User: The target is large ribosomal subunit protein bL9 from Campylobacterota.

Target sequence: MKVLLIKDVKSLGKIGEIKEVADGYGKNFLIAKGLALHATNEVLARHKAEQKRAAAKEEEDIKNAKELAEKLNSTKLTIKHKVGANDQLIGSVTNKEISEELENQFSIIIDRKNISIDTKMKHIGIFEVTCKLGFGINANLKIDIIAG

Starting nanobody: QVQLVETGGGLVQPGGSLRLSCTASGFTFSDYTMRWVRQAPGKGLEWLSGINSSGGSTTYADSVKGRFTISRDNAKNTLYLQMNSLQPDDTAVYFCAALRSYEVGGGTVGARREYWGQGTQVTVSS

Structure prediction before any mutation:
Amino acid sequence: MKVLLIKDVKSLGKIGEIKEVADGYGKNFLIAKGLALHATNEVLARHKAEQKRAAAKEEEDIKNAKELAEKLNSTKLTIKHKVGANDQLIGSVTNKEISEELENQFSIIIDRKNISIDTKMKHIGIFEVTCKLGFGINANLKIDIIAG
Amino acid sequence: QVQLVETGGGLVQPGGSLRLSCTASGFTFSDYTMRWVRQAPGKGLEWLSGINSSGGSTTYADSVKGRFTISRDNAKNTLYLQMNSLQPDDTAVYFCAALRSYEVGGGTVGARREYWGQGTQVTVSS
Repeated sequence: MKVLLIKDVKSLGKIGEIKEVADGYGKNFLIAKGLALHATNEVLARHKAEQKRAAAKEEEDIKNAKELAEKLNSTKLTIKHKVGANDQLIGSVTNKEISEELENQFSIIIDRKNISIDTKMKHIGIFEVTCKLGFGINANLKIDIIAG
Repeated sequence: QVQLVETGGGLVQPGGSLRLSCTASGFTFSDYTMRWVRQAPGKGLEWLSGINSSGGSTTYADSVKGRFTISRDNAKNTLYLQMNSLQPDDTAVYFCAALRSYEVGGGTVGARREYWGQGTQVTVSS
């Protein structure tokens, strides 16, 4: 019988794979234990449609990540911050502030978890941060900290 | 064709409440981060609130935090803004906007493709 795996099964396959198995193994172990579905024509057709949709979504997300990376690599984000003596900030610019200002100034959504700050931003000037966009795609965003 | 249609605007007295709706068609609504933006007479656009594609994460501008609540119903392709304690300076045209988004390690990342509604007028006056 054909089965669609809905969980990883050691020595058989991974979630989403379609396998031909002995009927007893399929019915009494895989399906009974909730590890697979009987791969009827309806189940197989639905699975194929889901795979096609998932592939199309991933392709579009990769395209969007590349376009976003190009935009971010050419963007300079201006942040006003409180300044004390000798152009030193009162506090530091955080990934939360960067995330909020990206949305406010450019309509770009990057969660603070996806912003990496390698150098603490404790004075006015130009800094770079890394934006993690997925799919192995990163962007470098320039931050221009000015007194405000 | 892509459409975002705002409804629920109108005239309200100071201290009153309104609930705006934004109904989407022509795209997969559940793939989009949604935002509310307003434009007061003679002013630029002011970002108010955002909600991620699943509805699990919301953000608010300081000017509306605690008074406005954003929500969405992906089964109905509809975005909402509950506005409480309205004041005359909340008078504006209110727009919904859509931005394509996806997840990266539990965080939301959005591409720069935006769709905008036509807007709905909210007037707060005695």

Advisor: All structures and binding outcomes here are computed predictions, not laboratory measurements.

User: The first round is V104D. In the binder's CDR3, V104 rests against target N114, L133 and G134, and its backbone hydrogen-bonds to N114. Does the variant outperform its parent, the best design so far?

Advisor: No, it is predicted to underperform badly, with no reliable placement on the target. A charged side chain probably suits the greasy surface around L133 poorly. V104 stays.

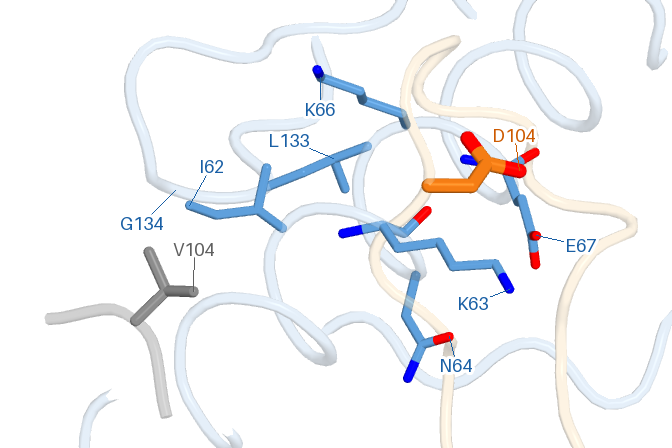
V104D overlaid on the parent's pose, with the old side chain gray, the new one orange and target residues, including E67, L133 and G134, blue. Dashes in these pictures mark polar contacts in a single prediction; the description keeps to bonds found in a majority of the models.

User: T33, in CDR1, contacts target I109. Would T33Y make binding worse or better?

Advisor: Better, in the prediction, so Y33 joins the parent. It still contacts I109, and its ring may cover that hydrophobic side chain more fully, although binder R100 loses a salt bridge to target E60.

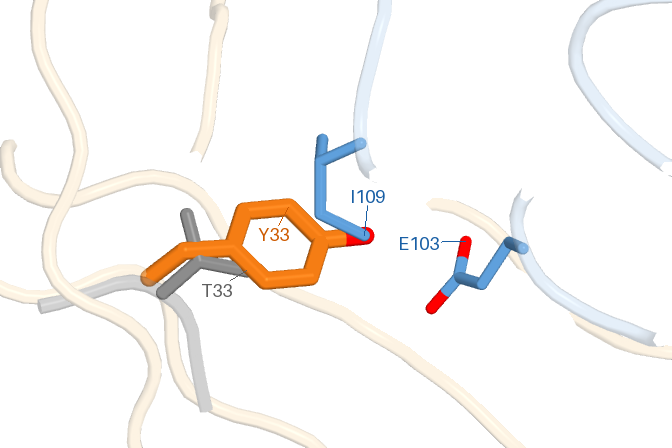
T33Y beside target E103 and I109.

User: What is your best estimate for Y33W, replacing that tyrosine against target I109: does it strengthen, weaken or preserve binding?

Advisor: It weakens binding greatly, by this estimate, and no convincing complex forms. The site may have room for one ring but not tryptophan's two. Y33 stays.

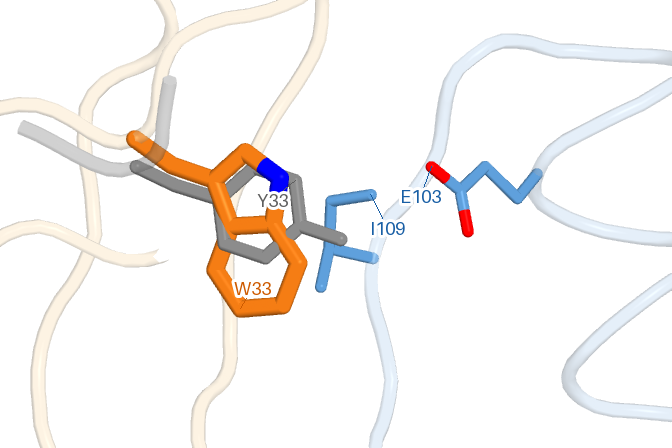
Y33W beside target E103 and I109.

User: T28, in CDR1, grazes target R53. Does T28W sacrifice binding strength?

Advisor: No, predicted strength is preserved. W28 lies against R53, and binder Y33 gains a hydrogen bond to target E103, while binder K65 nears the like-charged target K96. These changes bring no clear net benefit, so T28 stays.

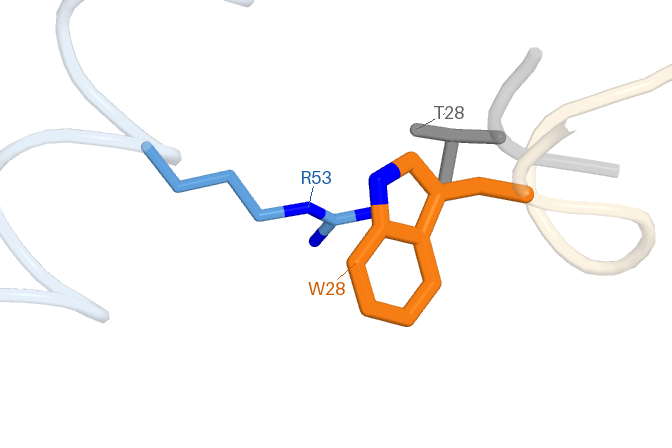
T28W beside target R53.

User: L99, in CDR3, sits against target I109. Compared with the parent, does L99I improve binding?

Advisor: Yes, modelled binding improves, and I99 is kept. It touches target S107 as well as I109, while binder R35 meets S107 and Y33 hydrogen-bonds to target E103. Branching closer to the backbone may let this cluster fit more snugly.

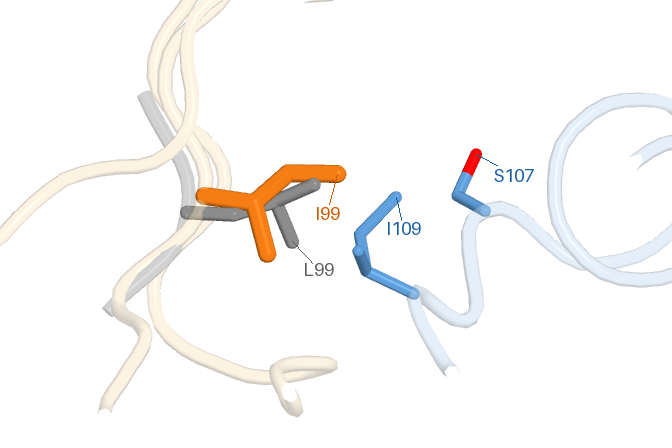
L99I with target S107 and I109.

User: D31, in CDR1, only brushes target K57. Does D31N outperform the parent?

Advisor: No, they are predicted to perform alike. N31 brushes K57 just as lightly, suggesting that the negative charge contributes little. D31 stays.

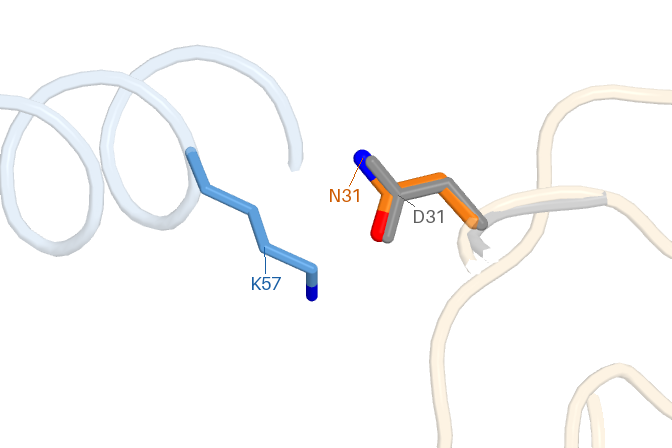
D31N near target K57.

User: This round pairs V104F with R112G in CDR3. V104 touches target L133 and G134 and bonds to N114 through its backbone. R112 has a salt bridge to target E67 and a hydrogen bond to N64, but lies near the positive K63. Would binding be worse or better?

Advisor: Better, as computed, and both substitutions enter the parent. F104 keeps valine's contacts and adds target K132. G112 hardly reaches N64, which now bonds to the backbone of binder A111. Some contacts go, including binder I99 with target S107 and binder R113 with target E60. A broader hydrophobic side chain or a more flexible loop could explain the gain, but neither substitution is tested alone.

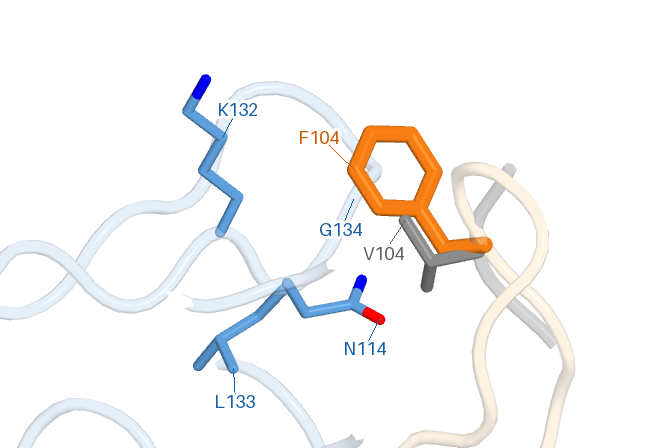
V104F with target N114, K132, L133 and G134.

User: Binder R35 hydrogen-bonds to target S107. Y102, in CDR3, nestles against target D61, L133 and F135 and bonds to the L133 backbone. What is your estimate for R35N with Y102P?

Advisor: Binding is expected to weaken sharply, with no dependable bound arrangement, so the parent stands. Proline removes the aromatic ring and constrains the loop, while asparagine shortens the reach toward S107. Either could be responsible.

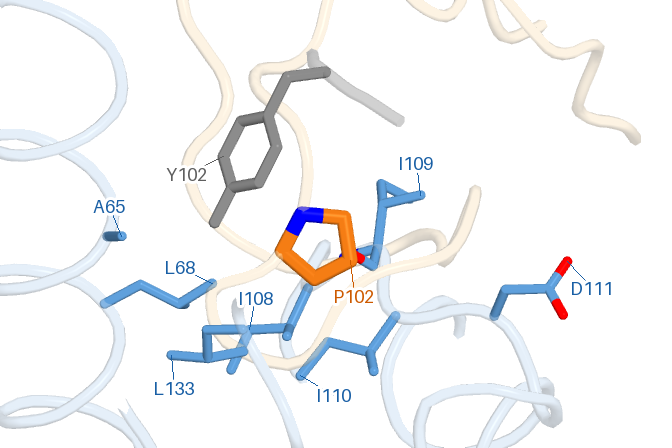
Y102P overlaid on the parent's pose, with target A65, L68, I109 and L133.

User: Binder D31 grazes target K57. R100, in CDR3, also lies near that lysine and forms salt bridges with target E60 and D61. Does D31G with R100T sacrifice strength?

Advisor: Yes, much of the predicted strength is lost, and the binder has no settled position. Glycine might loosen CDR1, or branched threonine might distort CDR3, but the contacts do not establish a cause. Neither is kept.

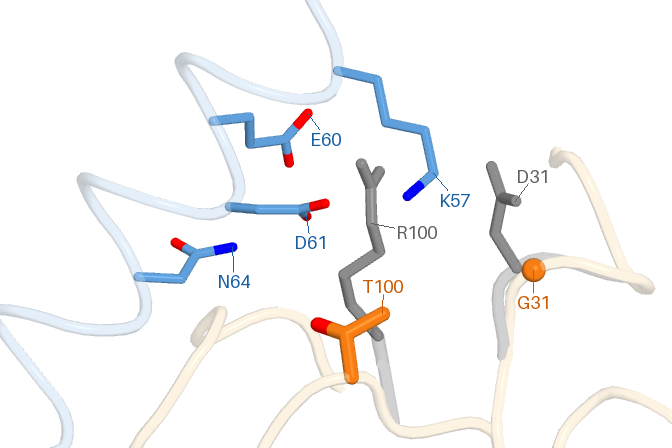
R100T and D31G overlaid on the parent's pose, with target K57, E60, D61 and N64.

User: S57, in CDR2, has no steady target contact, while G110, in CDR3, hydrogen-bonds backbone to backbone with target I109. Does S57G with G110I improve on the parent?

Advisor: No, modelled binding declines steeply, and both are dropped. G57 still has no steady contact. Binder I110 presses on I109 without the backbone bond, and binder Y33 and R35 lose their hydrogen bonds to target E103 and S107. The added side chain may push the backbones apart.

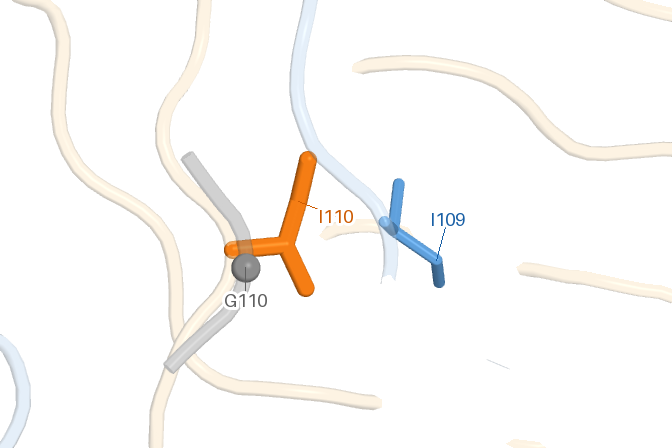
G110I beside target I109.

User: Binder R100 pairs with target E60 and D61, and Y102 lies on target D61, L133 and F135. Does R100N with Y102N outperform the parent?

Advisor: No, it is predicted to underperform by a wide margin, with no trustworthy docking. Small, polar asparagine is probably a poor replacement for a ring on L133 and F135, though the two effects cannot be separated. The parent stands.

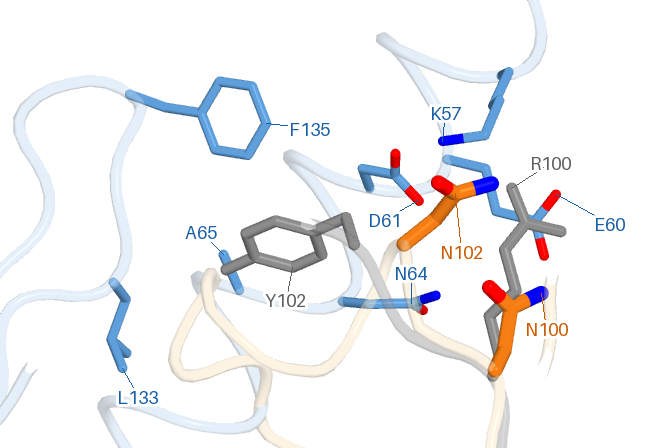
Y102N and R100N overlaid on the parent's pose, with target E60, D61, L133 and F135.

User: Would G110I alone, replacing the glycine bonded to target I109, make binding worse or better?

Advisor: Far worse, by prediction, so this substitution does harm without S57G. Side-chain contact again replaces the backbone bond, and binder Y33 and R35 lose their hydrogen bonds. Close approach seems to require glycine, which stays.

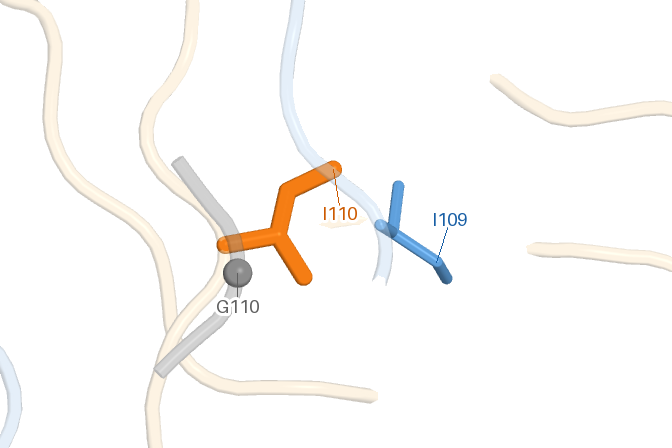
G110I with target I109.

User: Binder Y102 covers target D61, L133 and F135, while G107 skims target D111, K113 and N114. Does Y102E with G107E strengthen, weaken or preserve binding?

Advisor: It weakens binding severely, by this estimate, leaving no credible complex. Losing the ring and placing negative charges near D61 and D111 are both plausible causes. Neither substitution is retained.

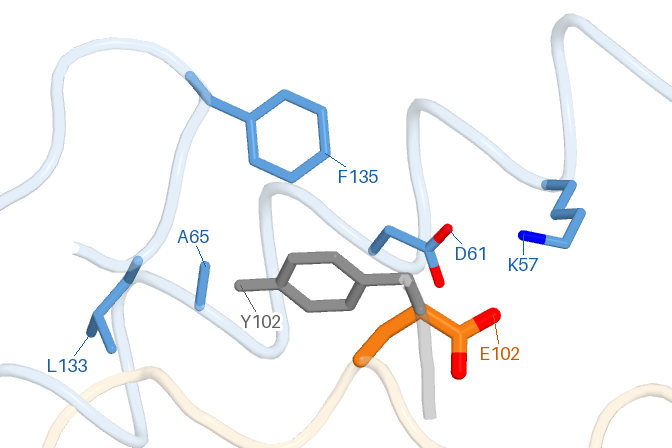
Y102E overlaid on the parent's pose, with target D61, L133 and F135.

User: Does R100S sacrifice strength, given the arginine's salt bridges to target E60 and D61 and its closeness to K57?

Advisor: No, computed strength is preserved. Serine touches that helix only lightly, and the backbone of binder S101 gains a bond to K57, while binder I99 loses contact with target I109. The new bond and reduced repulsion from K57 may offset the lost bridges. The parent keeps R100.

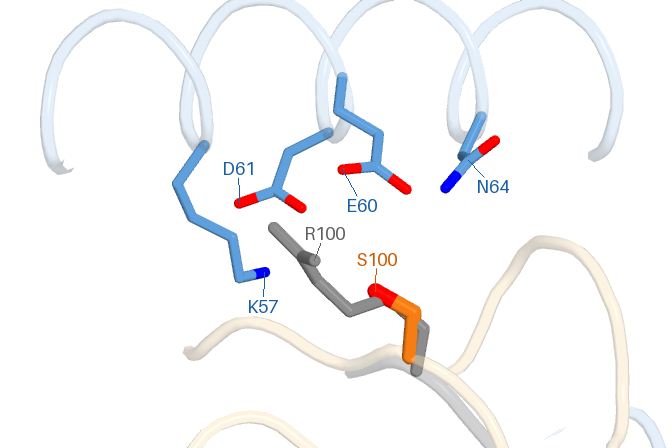
R100S with target K57, E60, D61 and N64.

User: Binder T108 pairs its backbone with target D111, and Y102 rests on target D61, L133 and F135. Does Y102K with T108N improve on the parent?

Advisor: No, predicted binding declines heavily, with no well-defined placement, and both are dropped. Every variant lacking Y102 fares this way, which suggests the ring matters, although each carries a second substitution.

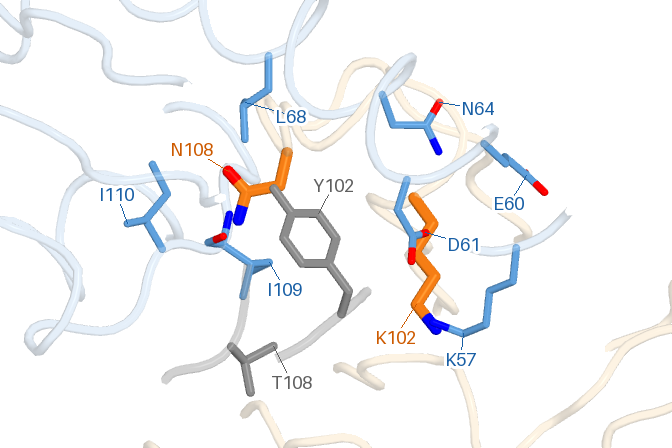
Y102K and T108N overlaid on the parent's pose, with target D61, N64, L68 and I109.

User: Binder R100 bridges to target E60 and D61, and F104 lies across target K132, L133 and G134. Does R100Y with F104Y outperform the parent?

Advisor: No, they are expected to perform alike, so the parent stands. Y100 hydrogen-bonds to target K57 and D61 and touches E60 and N64, while Y104 keeps phenylalanine's contacts. Binder R113 regains its bridge to E60, but binder A111 loses its hold on N64. The gains and losses may cancel.

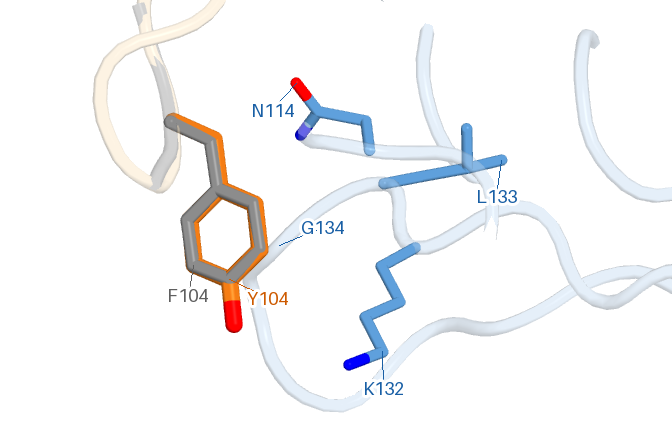
F104Y with target N114, K132, L133 and G134.

User: Binder D31 scarcely reaches target K57. Would D31Y make binding worse or better?

Advisor: Neither, in the prediction. Y31 leans on K57, but this apparently peripheral contact adds little. D31 stays.

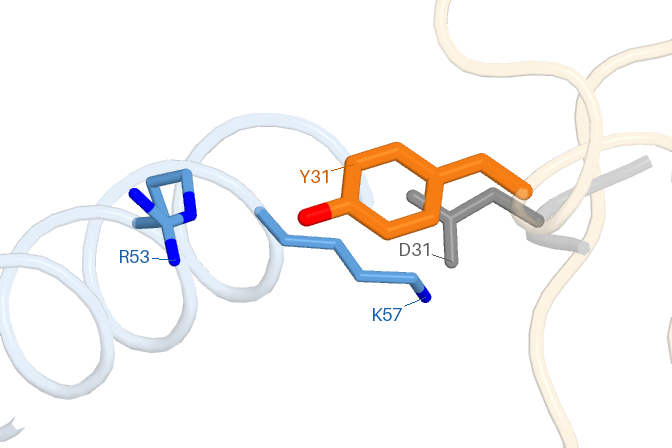
D31Y near target R53 and K57.

User: What is your estimate for G110W, at the binder glycine whose backbone pairs with target I109?

Advisor: Binding is expected to weaken greatly. Tryptophan touches target I109 and D111, but the backbone bond goes, as do the hydrogen bonds from binder Y33 and R35. Like isoleucine, it probably wedges the surfaces apart. G110 stays.

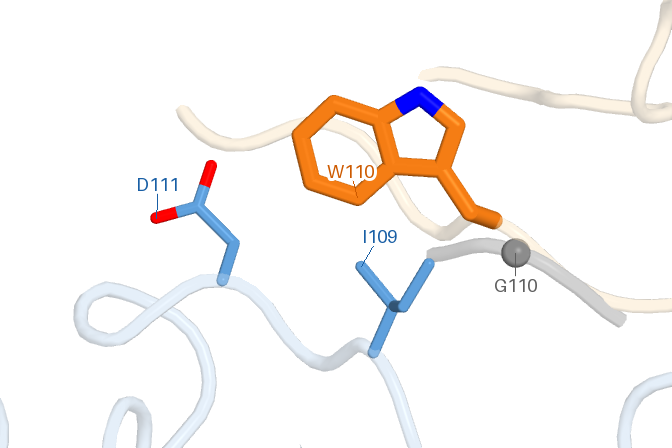
G110W beside target I109 and D111.

User: Which design is best overall?

Advisor: The one carrying T33Y, L99I, V104F and R112G. It is predicted to bind far better than the start, with a confidently modelled interface.

Final sequence: QVQLVETGGGLVQPGGSLRLSCTASGFTFSDYYMRWVRQAPGKGLEWLSGINSSGGSTTYADSVKGRFTISRDNAKNTLYLQMNSLQPDDTAVYFCAAIRSYEFGGGTVGAGREYWGQGTQVTVSS

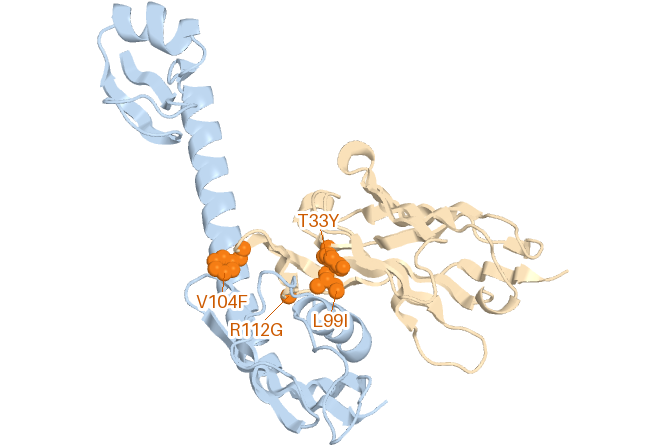
The whole final complex, with the target pale blue, the binder pale orange and side chains that differ from the start as orange spheres.

User: What does this target want from a binder?

Advisor: The predictions favor covering two hydrophobic patches. Around target I109, they favor tyrosine at binder position 33 and isoleucine at 99, supported by hydrogen bonds from binder Y33 and W47 to target E103 and from binder R35 to target S107. Around target L133, they favor keeping binder Y102, with phenylalanine or tyrosine at 104. The gain with F104 comes jointly with glycine at 112.

They also favor close backbone pairing of binder T108 and G110 with target D111 and I109. Binder positions 28, 31 and 100 accept some changes without benefit, though D31G with R100T fares badly. The changes to avoid, by these predictions, are tryptophan at 33, aspartate at 104, bulk at 110 and, probably, loss of the ring at 102.